# A minibinder at the strand edge of a Halococcus universal stress protein

The binder covered a β-strand near the C-terminus of a UspA-like universal stress protein from Halococcus, together with the helices and loops on either side. This surface offered backbone hydrogen-bonding groups, nonpolar side chains and scattered charges. All structures and binding outcomes here came from computation, not measurement.

Target sequence: MYDHVLLPTDGSEAAMDAENEAFEITTTNDATLHVLFVVDETAGPLNVRGGDERFEEAESEGEETVSEIVDRATEAGVEDVTDVVRRGVPHEEILDYADEYCDLVVMGTRGRSGLDRQLLGSVTEKVVRRSNPSVLTVRVGSEGT

Starting 79-residue binder: MYRVQFFEDDDKKFLLMESEDGKYLIKVNIDNQPEALKKLGGFIGIAKVSFDKDEDGKAVVVIIGDDFPSDLKIPLLNR

Backbone model:
């Protein structure tokens, strides 16, 4: 029986601690790691004339991003990795994928220097609120609390 | 130390565990975790939470608090 870990990513460097947690949990459980990039269909440039061409560019950039994470996962010892690019509303695509395929979602948050953890990023907050599979969030940002 | 709270959503039962340093937030489904349901139904409080492995090598969260006579182990990978 395989366990499945979802690592959604938006390509930001802020998510590195979430990556390492996902890699460690995946290897510990002999699980499959799913690396998911969502092309946000509500983003302004993608809503203008020429939208299909811009989606193809965003998908290509997403594919590069997940490929780099897969390389890091492989270096960390993850044996079974699936990379996925989807188009849609990020929290909806993450929730749908996790509900269908995964047992744990590992995500970064958007921490701020000098702040209490009063603000999750809006995608992360919605995933935590609505996810049926377990969720682990890892804060990237200032130390201090 | 984590702030731990039990909640119920759409007939499903969850624990939400937020570390005091703000580094981790963990949500786990406990519908099929009878010891967790028995001990934590309606709970809101502070507990020590750690990551560990069960006998099969699978990731668990371990919850230890003054209100728990023994360690409570809950699968991290669950849906």
């Amino acid at each position: 029986m395989y366990d499945h870990v979802l690592l959604p990513t938006d390509g930001s460097e802020a998510a590195m601690d979430a990556e390492n947690e996902a890699f460690e949990i995946t290897t510990t459980n002999d699980a499959t790691l799913h690396v998911l990039f969502v092309v946000d269909e509500t983003a302004g440039p993608l809503n203008v004339r020429g939208g299909d061409e811009r989606f193809e560019e965003a998908e290509s950039e997403g594919e590069e991003t997940v490929s780099e994470i897969v390389d890091r996962a492989t270096e960390a010892g993850v044996e079974d990795v699936t990379d996925v690019v989807r188009r849609g509303v990020p929290h909806e695509e993450i929730l749908d994928y996790a509900d269908e395929y995964c047992d744990l979602v590992v995500m970064g948050t958007r921490g701020r220097s000098g702040l209490d953890r009063q603000l999750l990023g809006s995608v992360t907050e919605k995933v935590v609120r609505r996810s049926n599979p377990s969720v682990l969030t890892v804060r990237v940002g200032s130390e201090g609390t | 130390m984590y702030r731990v709270q039990f909640f119920e959503d759409d007939d499903k039962k969850f624990l939400l565990m937020e570390s005091e340093d703000g580094k981790y937030l963990i949500k786990v489904n406990i519908d099929n975790q009878p010891e967790a349901l028995k001990k934590l139904g309606g709970f809101i409080g502070i507990a020590k939470v750690s990551f560990d492995k069960d006998e099969d090598g699978k990731a668990v969260v371990v919850i230890i608090g003054d209100d728990f006579p023994s360690d409570l182990k809950i699968p991290l990978l669950n849906r």

In the starting model, the binder's third strand paired with the target strand at Val135 and Thr137, while its C-terminal tail lay against target Asp103 and Leu104. A script chose the replacements and applied them to the working design, the best sequence so far. Only improvements were carried forward.

## The rim and the tail

The verdict on V28L+K58R was improved predicted binding, and this candidate became the working design. Binder Leu28 only grazed target Ser134, as valine had. Arg58 kept the lysine's salt bridge to target Asp3 but lost its contacts with target Asn29. Elsewhere, the binder's own Asn29 gained hydrogen bonds to target Asn132 and Ser134, while binder Leu76 lost one to Ser134. The third strand may have seated better, though neither replacement could be credited alone.

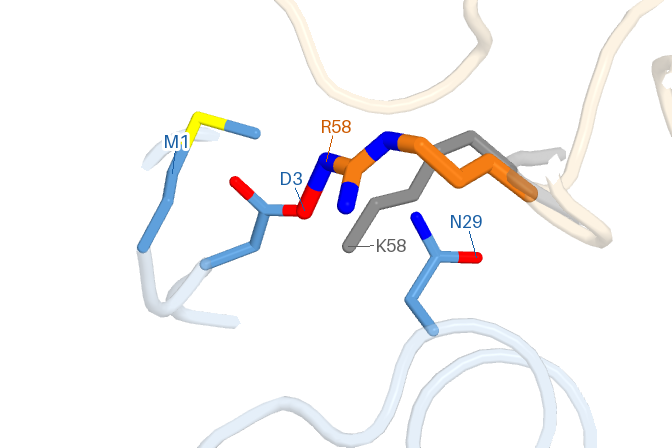
K58R is shown with the old side chain in gray, the new one in orange, and target Met1, Asp3 and Asn29 in blue. In every panel, a dashed line is a polar contact in that particular model; the text goes by what most predictions agree on, which may be fewer bonds.

I44E+I64V, applied to this binder, yielded a looser predicted complex. Neither position had a stable target contact before or after, yet binder Arg58 lost its salt bridge to target Asp3. The effect was presumably indirect, perhaps through the binder's own packing.

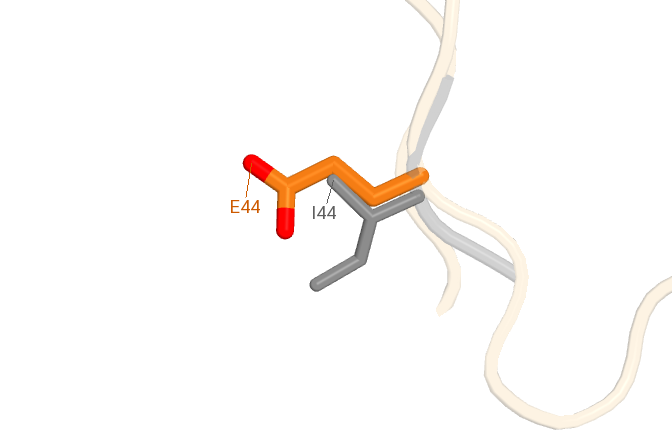
I44E is shown with no target residue near enough to draw.

L76F+R79F greatly weakened predicted binding. Binder Leu76 had rested against target Ile25 and Leu104, whereas phenylalanine kept only Ile25. Binder Arg79 had formed a salt bridge with target Asp103 and hydrogen bonds to the nearby target backbone; Phe79 merely brushed target Tyr2. An aromatic ring cannot supply those polar interactions, which plausibly explained part of the loss.

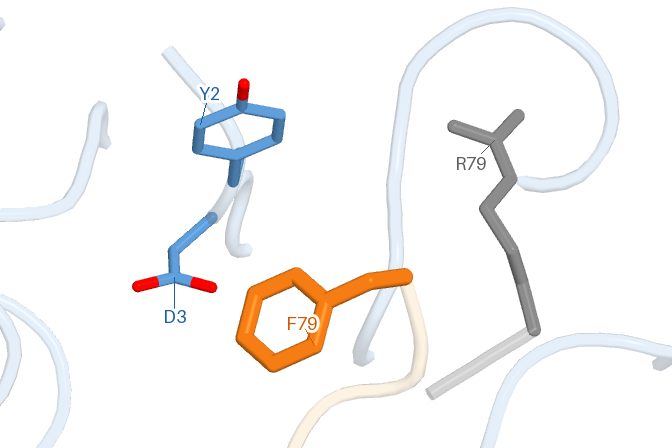
R79F is shown near target Tyr2 and Asp3, with the old binder laid onto the new pose.

The computed verdict on Y2W+A59M+G65H was improved binding, and all three replacements were kept. Binder positions 2 and 65 had no lasting target contact in either form. Met59 retained the alanine's backbone hydrogen bond to target Asn29 and added packing against Ile25, Thr28 and Asn29 on that helix. The reach of this flexible nonpolar side chain was the most visible explanation, although it was not isolated.

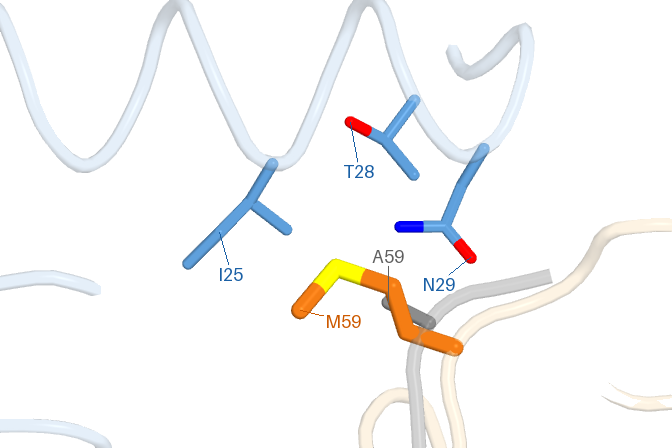
A59M is shown beside target Ile25, Thr28 and Asn29.

## The paired strand and its neighbours

I26R+N29Q yielded a far looser binder in the prediction, with no reliable placement on the target. Binder Ile26 had lain against target Leu136, and binder Asn29 had hydrogen-bonded to target Asn132 and Ser134. Burying a charge beside a leucine was a likely cost, but the new contacts could not be read.

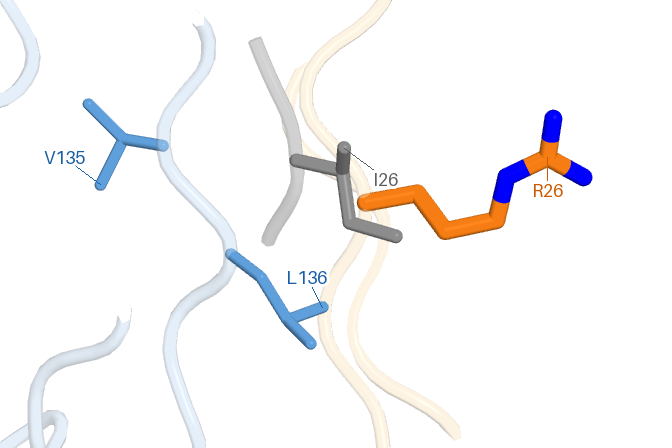
I26R is shown with target Val135 and Leu136.

K12E+L25N+R79M sharply weakened modelled binding and likewise left the binder's position uncertain. Previously, binder Lys12 had touched target Asn132, Leu25 had paired with target Thr137, and Arg79 had bridged to target Asp103. The candidate reversed one charge, removed another and put asparagine, a poor strand former, in the paired strand. Any of these could have contributed.

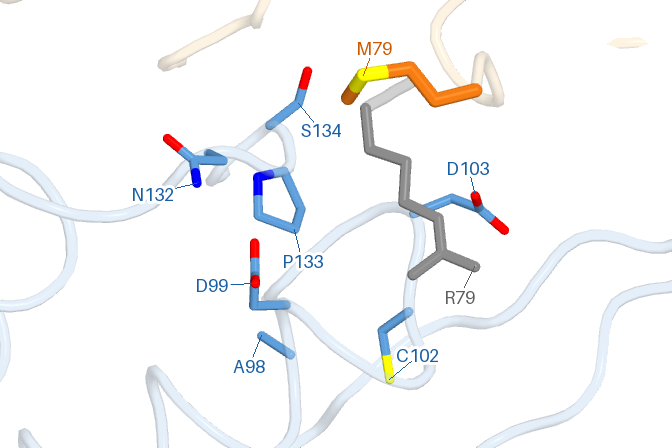
R79M is shown near target Cys102, Asp103 and Pro133, with the variant laid onto the earlier design's pose.

The verdict on L25H+K27Y+R79N was much reduced predicted binding. Strand pairing survived, but binder Lys27 had also donated hydrogen bonds to the backbone of target Val128, Arg129 and Ser131, at the end of a helix. Exposed carbonyls at such a site suit a positive amine, and the tyrosine ring offered only packing in exchange. Binder Asn79 still touched target Asp103, without the salt bridge.

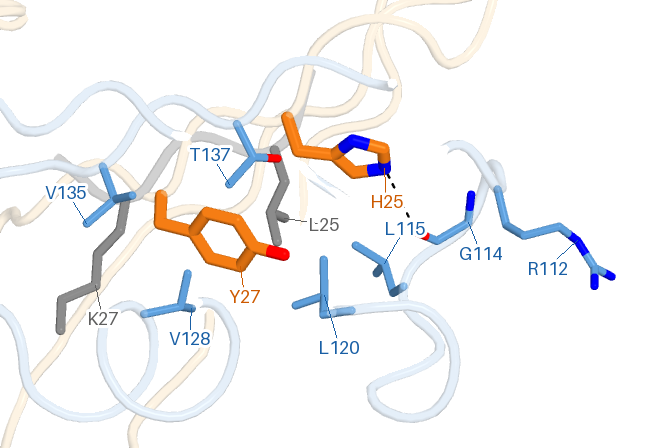
K27Y and L25H are shown with target residues including Leu120, Val128, Val135 and Thr137.

L25H+K27W yielded a much looser modelled complex. Binder His25 preserved the backbone bonds to target Thr137, and Trp27 lay against target Arg117, Val128 and Val135, but the lysine's side-chain hydrogen bonds vanished again. Binder Met59 also lost contact with target Ile25 and Thr28. Aromatic bulk seemed a poor substitute for the amine, although histidine could have shared the blame.

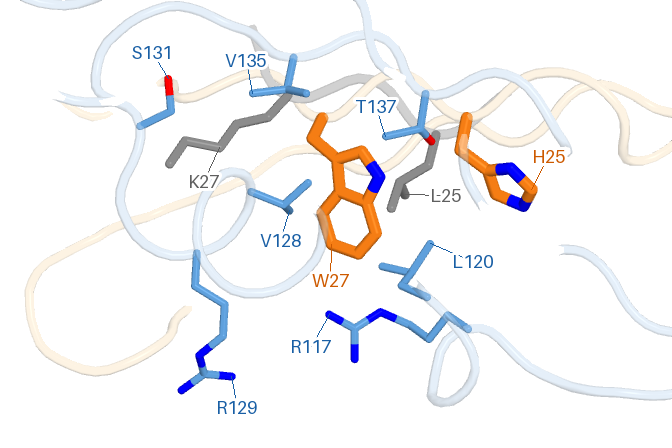
K27W and L25H are shown with target residues including Arg117, Val128, Ser131 and Thr137.

F14Y+I26L had no appreciable effect on predicted binding and was not kept. Binder Leu26 met target Leu136 as isoleucine had, suggesting that a similar aliphatic group could serve there. Binder position 14 traded packing against target Asn132 for a hydrogen bond to the backbone of target Ser131.

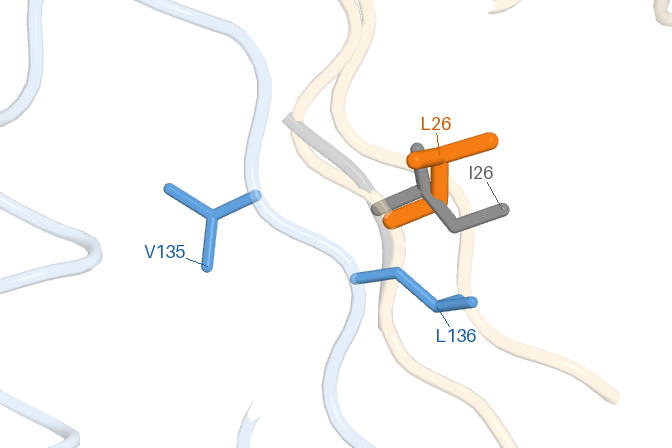
I26L is shown next to target Val135 and Leu136.

## The flanking helices and the nonpolar patch

For L16V+M59G, the computed verdict was greatly reduced binding. Binder position 16 lost its faint contact with target Val128. Gly59 kept the backbone bond to target Asn29 but gave up all of the methionine's packing on that helix. This fitted a useful role for Met59, though glycine's flexibility or the smaller residue at 16 might also have unsettled the binder's sheet.

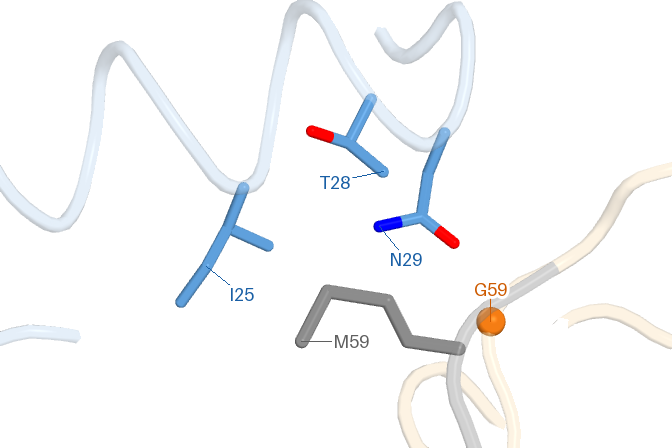
M59G is shown with target Ile25, Thr28 and Asn29.

L25F+L77A produced a binder expected to hold far more loosely. Binder Phe25 still paired with target Thr137. Binder Leu77, however, had nestled among target Asp3, Asn29, Asp103 and Leu104, and alanine reached only Asp103. Emptying that space probably loosened the tail, with the phenylalanine's share unknown.

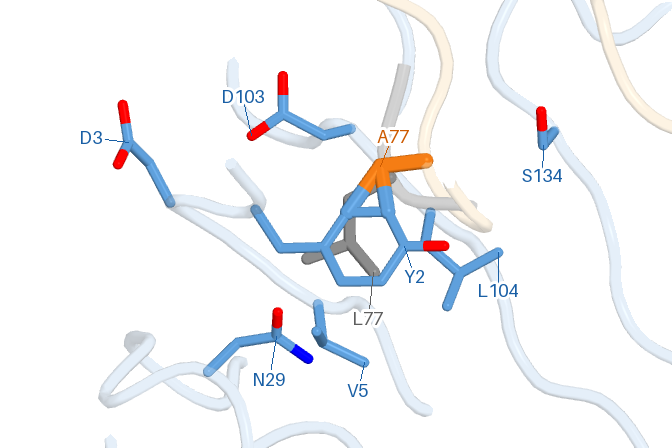
L77A is shown among target residues including Asp3, Asn29, Asp103 and Leu104.

L28M+L76S severely weakened predicted binding, and no trustworthy arrangement of the complex emerged. Binder Leu28 had only skimmed target Ser134, while Leu76 had covered target Ile25 and Leu104. Small, polar serine is ill suited to such a patch, making it the likelier cause.

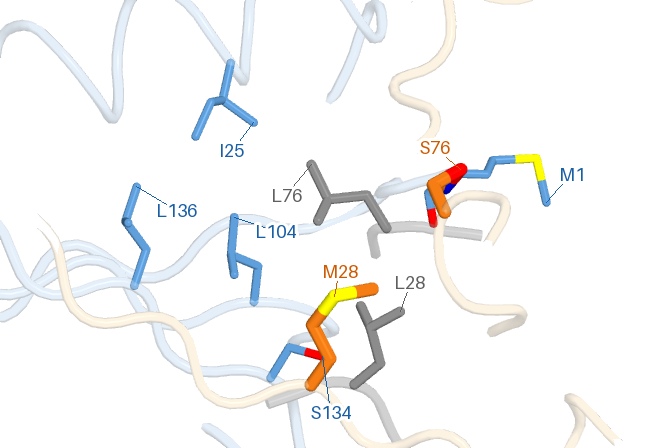
L76S and L28M are shown with target residues including Ile25, Leu104 and Ser134.

The verdict on K27L+N78H was a large drop in modelled binding. Binder Leu27 kept the strand pairing and the contact with target Val128, but could not make the lysine's hydrogen bonds at the helix end. His78 lost the asparagine's backbone bonds to target Ser134. The result again pointed to the amine of Lys27 without isolating it.

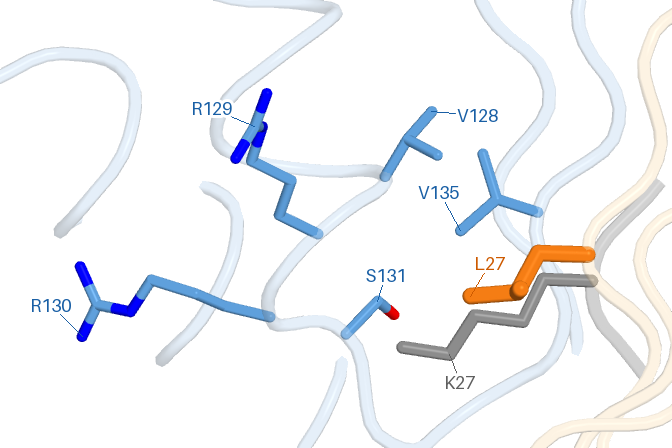
K27L is shown with target Val128, Arg129, Arg130, Ser131 and Val135.

## The binder's scaffold and the edges of the site

K39I+V61I yielded a tighter predicted binder, which became the working design. Neither the helix position 39 nor the strand position 61 engaged the target steadily, before or after, and binder Asn78 lost a backbone bond to target Asp103. The contacts did not explain the gain.

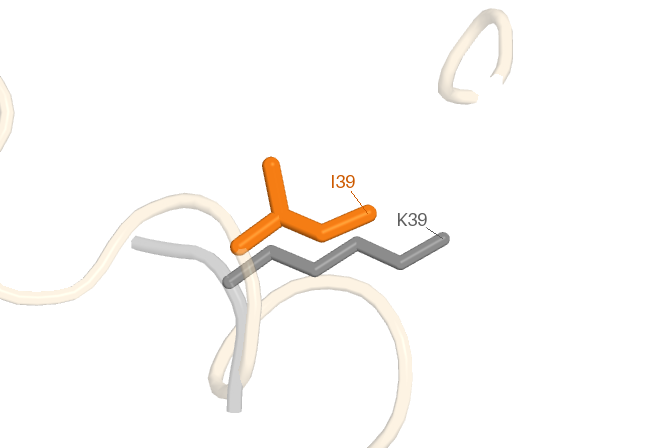
K39I is shown with no target residue close enough to appear.

K12Y+L25A+N29R greatly weakened computed binding. Binder Tyr12 still touched target Asn132, and Ala25 kept its backbone bonds to target Thr137, but Arg29 lost the hydrogen bond to Asn132. Binder Arg79, which by then bridged to target Asp3 in the working design, lost that link too. Intact strand pairing was apparently not sufficient.

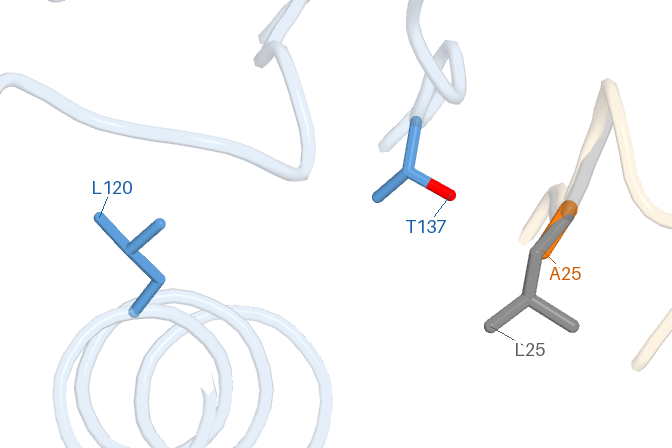
L25A is shown with target Leu120 and Thr137.

The verdict on D21N+K23Q was essentially unchanged predicted binding, so the working design stood. Binder position 21 remained in marginal contact with target Arg139. Gln23 lost the lysine's packing against target Val138 but kept the backbone bond to Arg139, suggesting that these side chains mattered little.

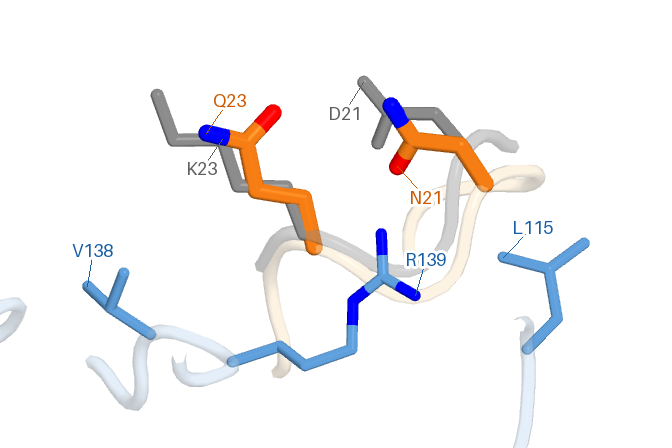
K23Q and D21N are shown with target Leu115, Val138 and Arg139.

F51E+L76V yielded a looser complex in the prediction. Binder Phe51 had covered target Leu136, whereas glutamate sat near the like charge of target Glu24. The shorter Val76 scarcely reached target Ile25 and Leu104, which leucine had pressed against. Repulsion and lost nonpolar contact were both plausible costs.

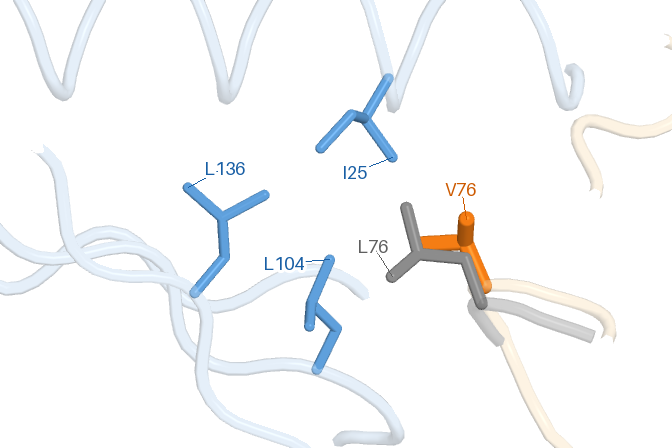
L76V is shown with target Ile25, Leu104 and Leu136.

## The interface as a whole

The best design carried Y2W+V28L+K39I+K58R+A59M+V61I+G65H. It was predicted to bind far better than the start, with a confidently modelled interface.

Final sequence: MWRVQFFEDDDKKFLLMESEDGKYLIKLNIDNQPEALKILGGFIGIAKVSFDKDEDGRMVIVIIHDDFPSDLKIPLLNR

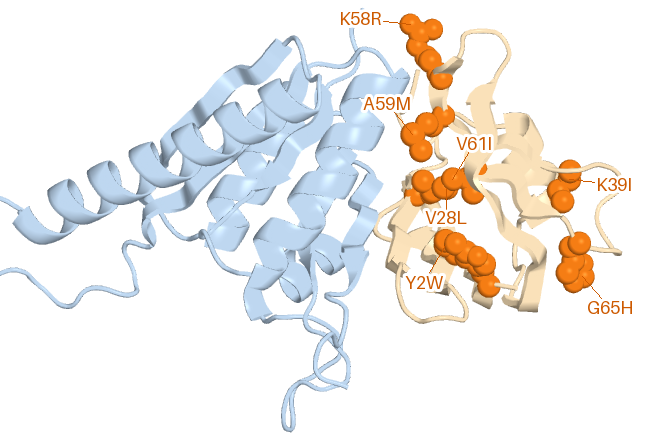
The final complex is shown with the target in pale blue, the binder in pale orange, and side chains that differ from the start as orange spheres.

The predictions favored a binder strand paired with target Val135 and Thr137 and supported from both sides, although every preference was inferred from combined replacements. On the polar side, they favored binder Lys27 against the carbonyls of the target helix end, Asn29 near target Asn132, and Arg79 within reach of a target aspartate. On the nonpolar side, they favored isoleucine or leucine at binder position 26 and Phe51 over target Leu136, Met59 along the target helix, and Leu76 and Leu77 around target Leu104. Binder Leu25 also seemed worth keeping, since every candidate that replaced it fared much worse. The changes to avoid, by these predictions, were placing charges beside target Leu136, shrinking the nonpolar anchors, and exchanging binder Lys27 or Arg79 for uncharged side chains.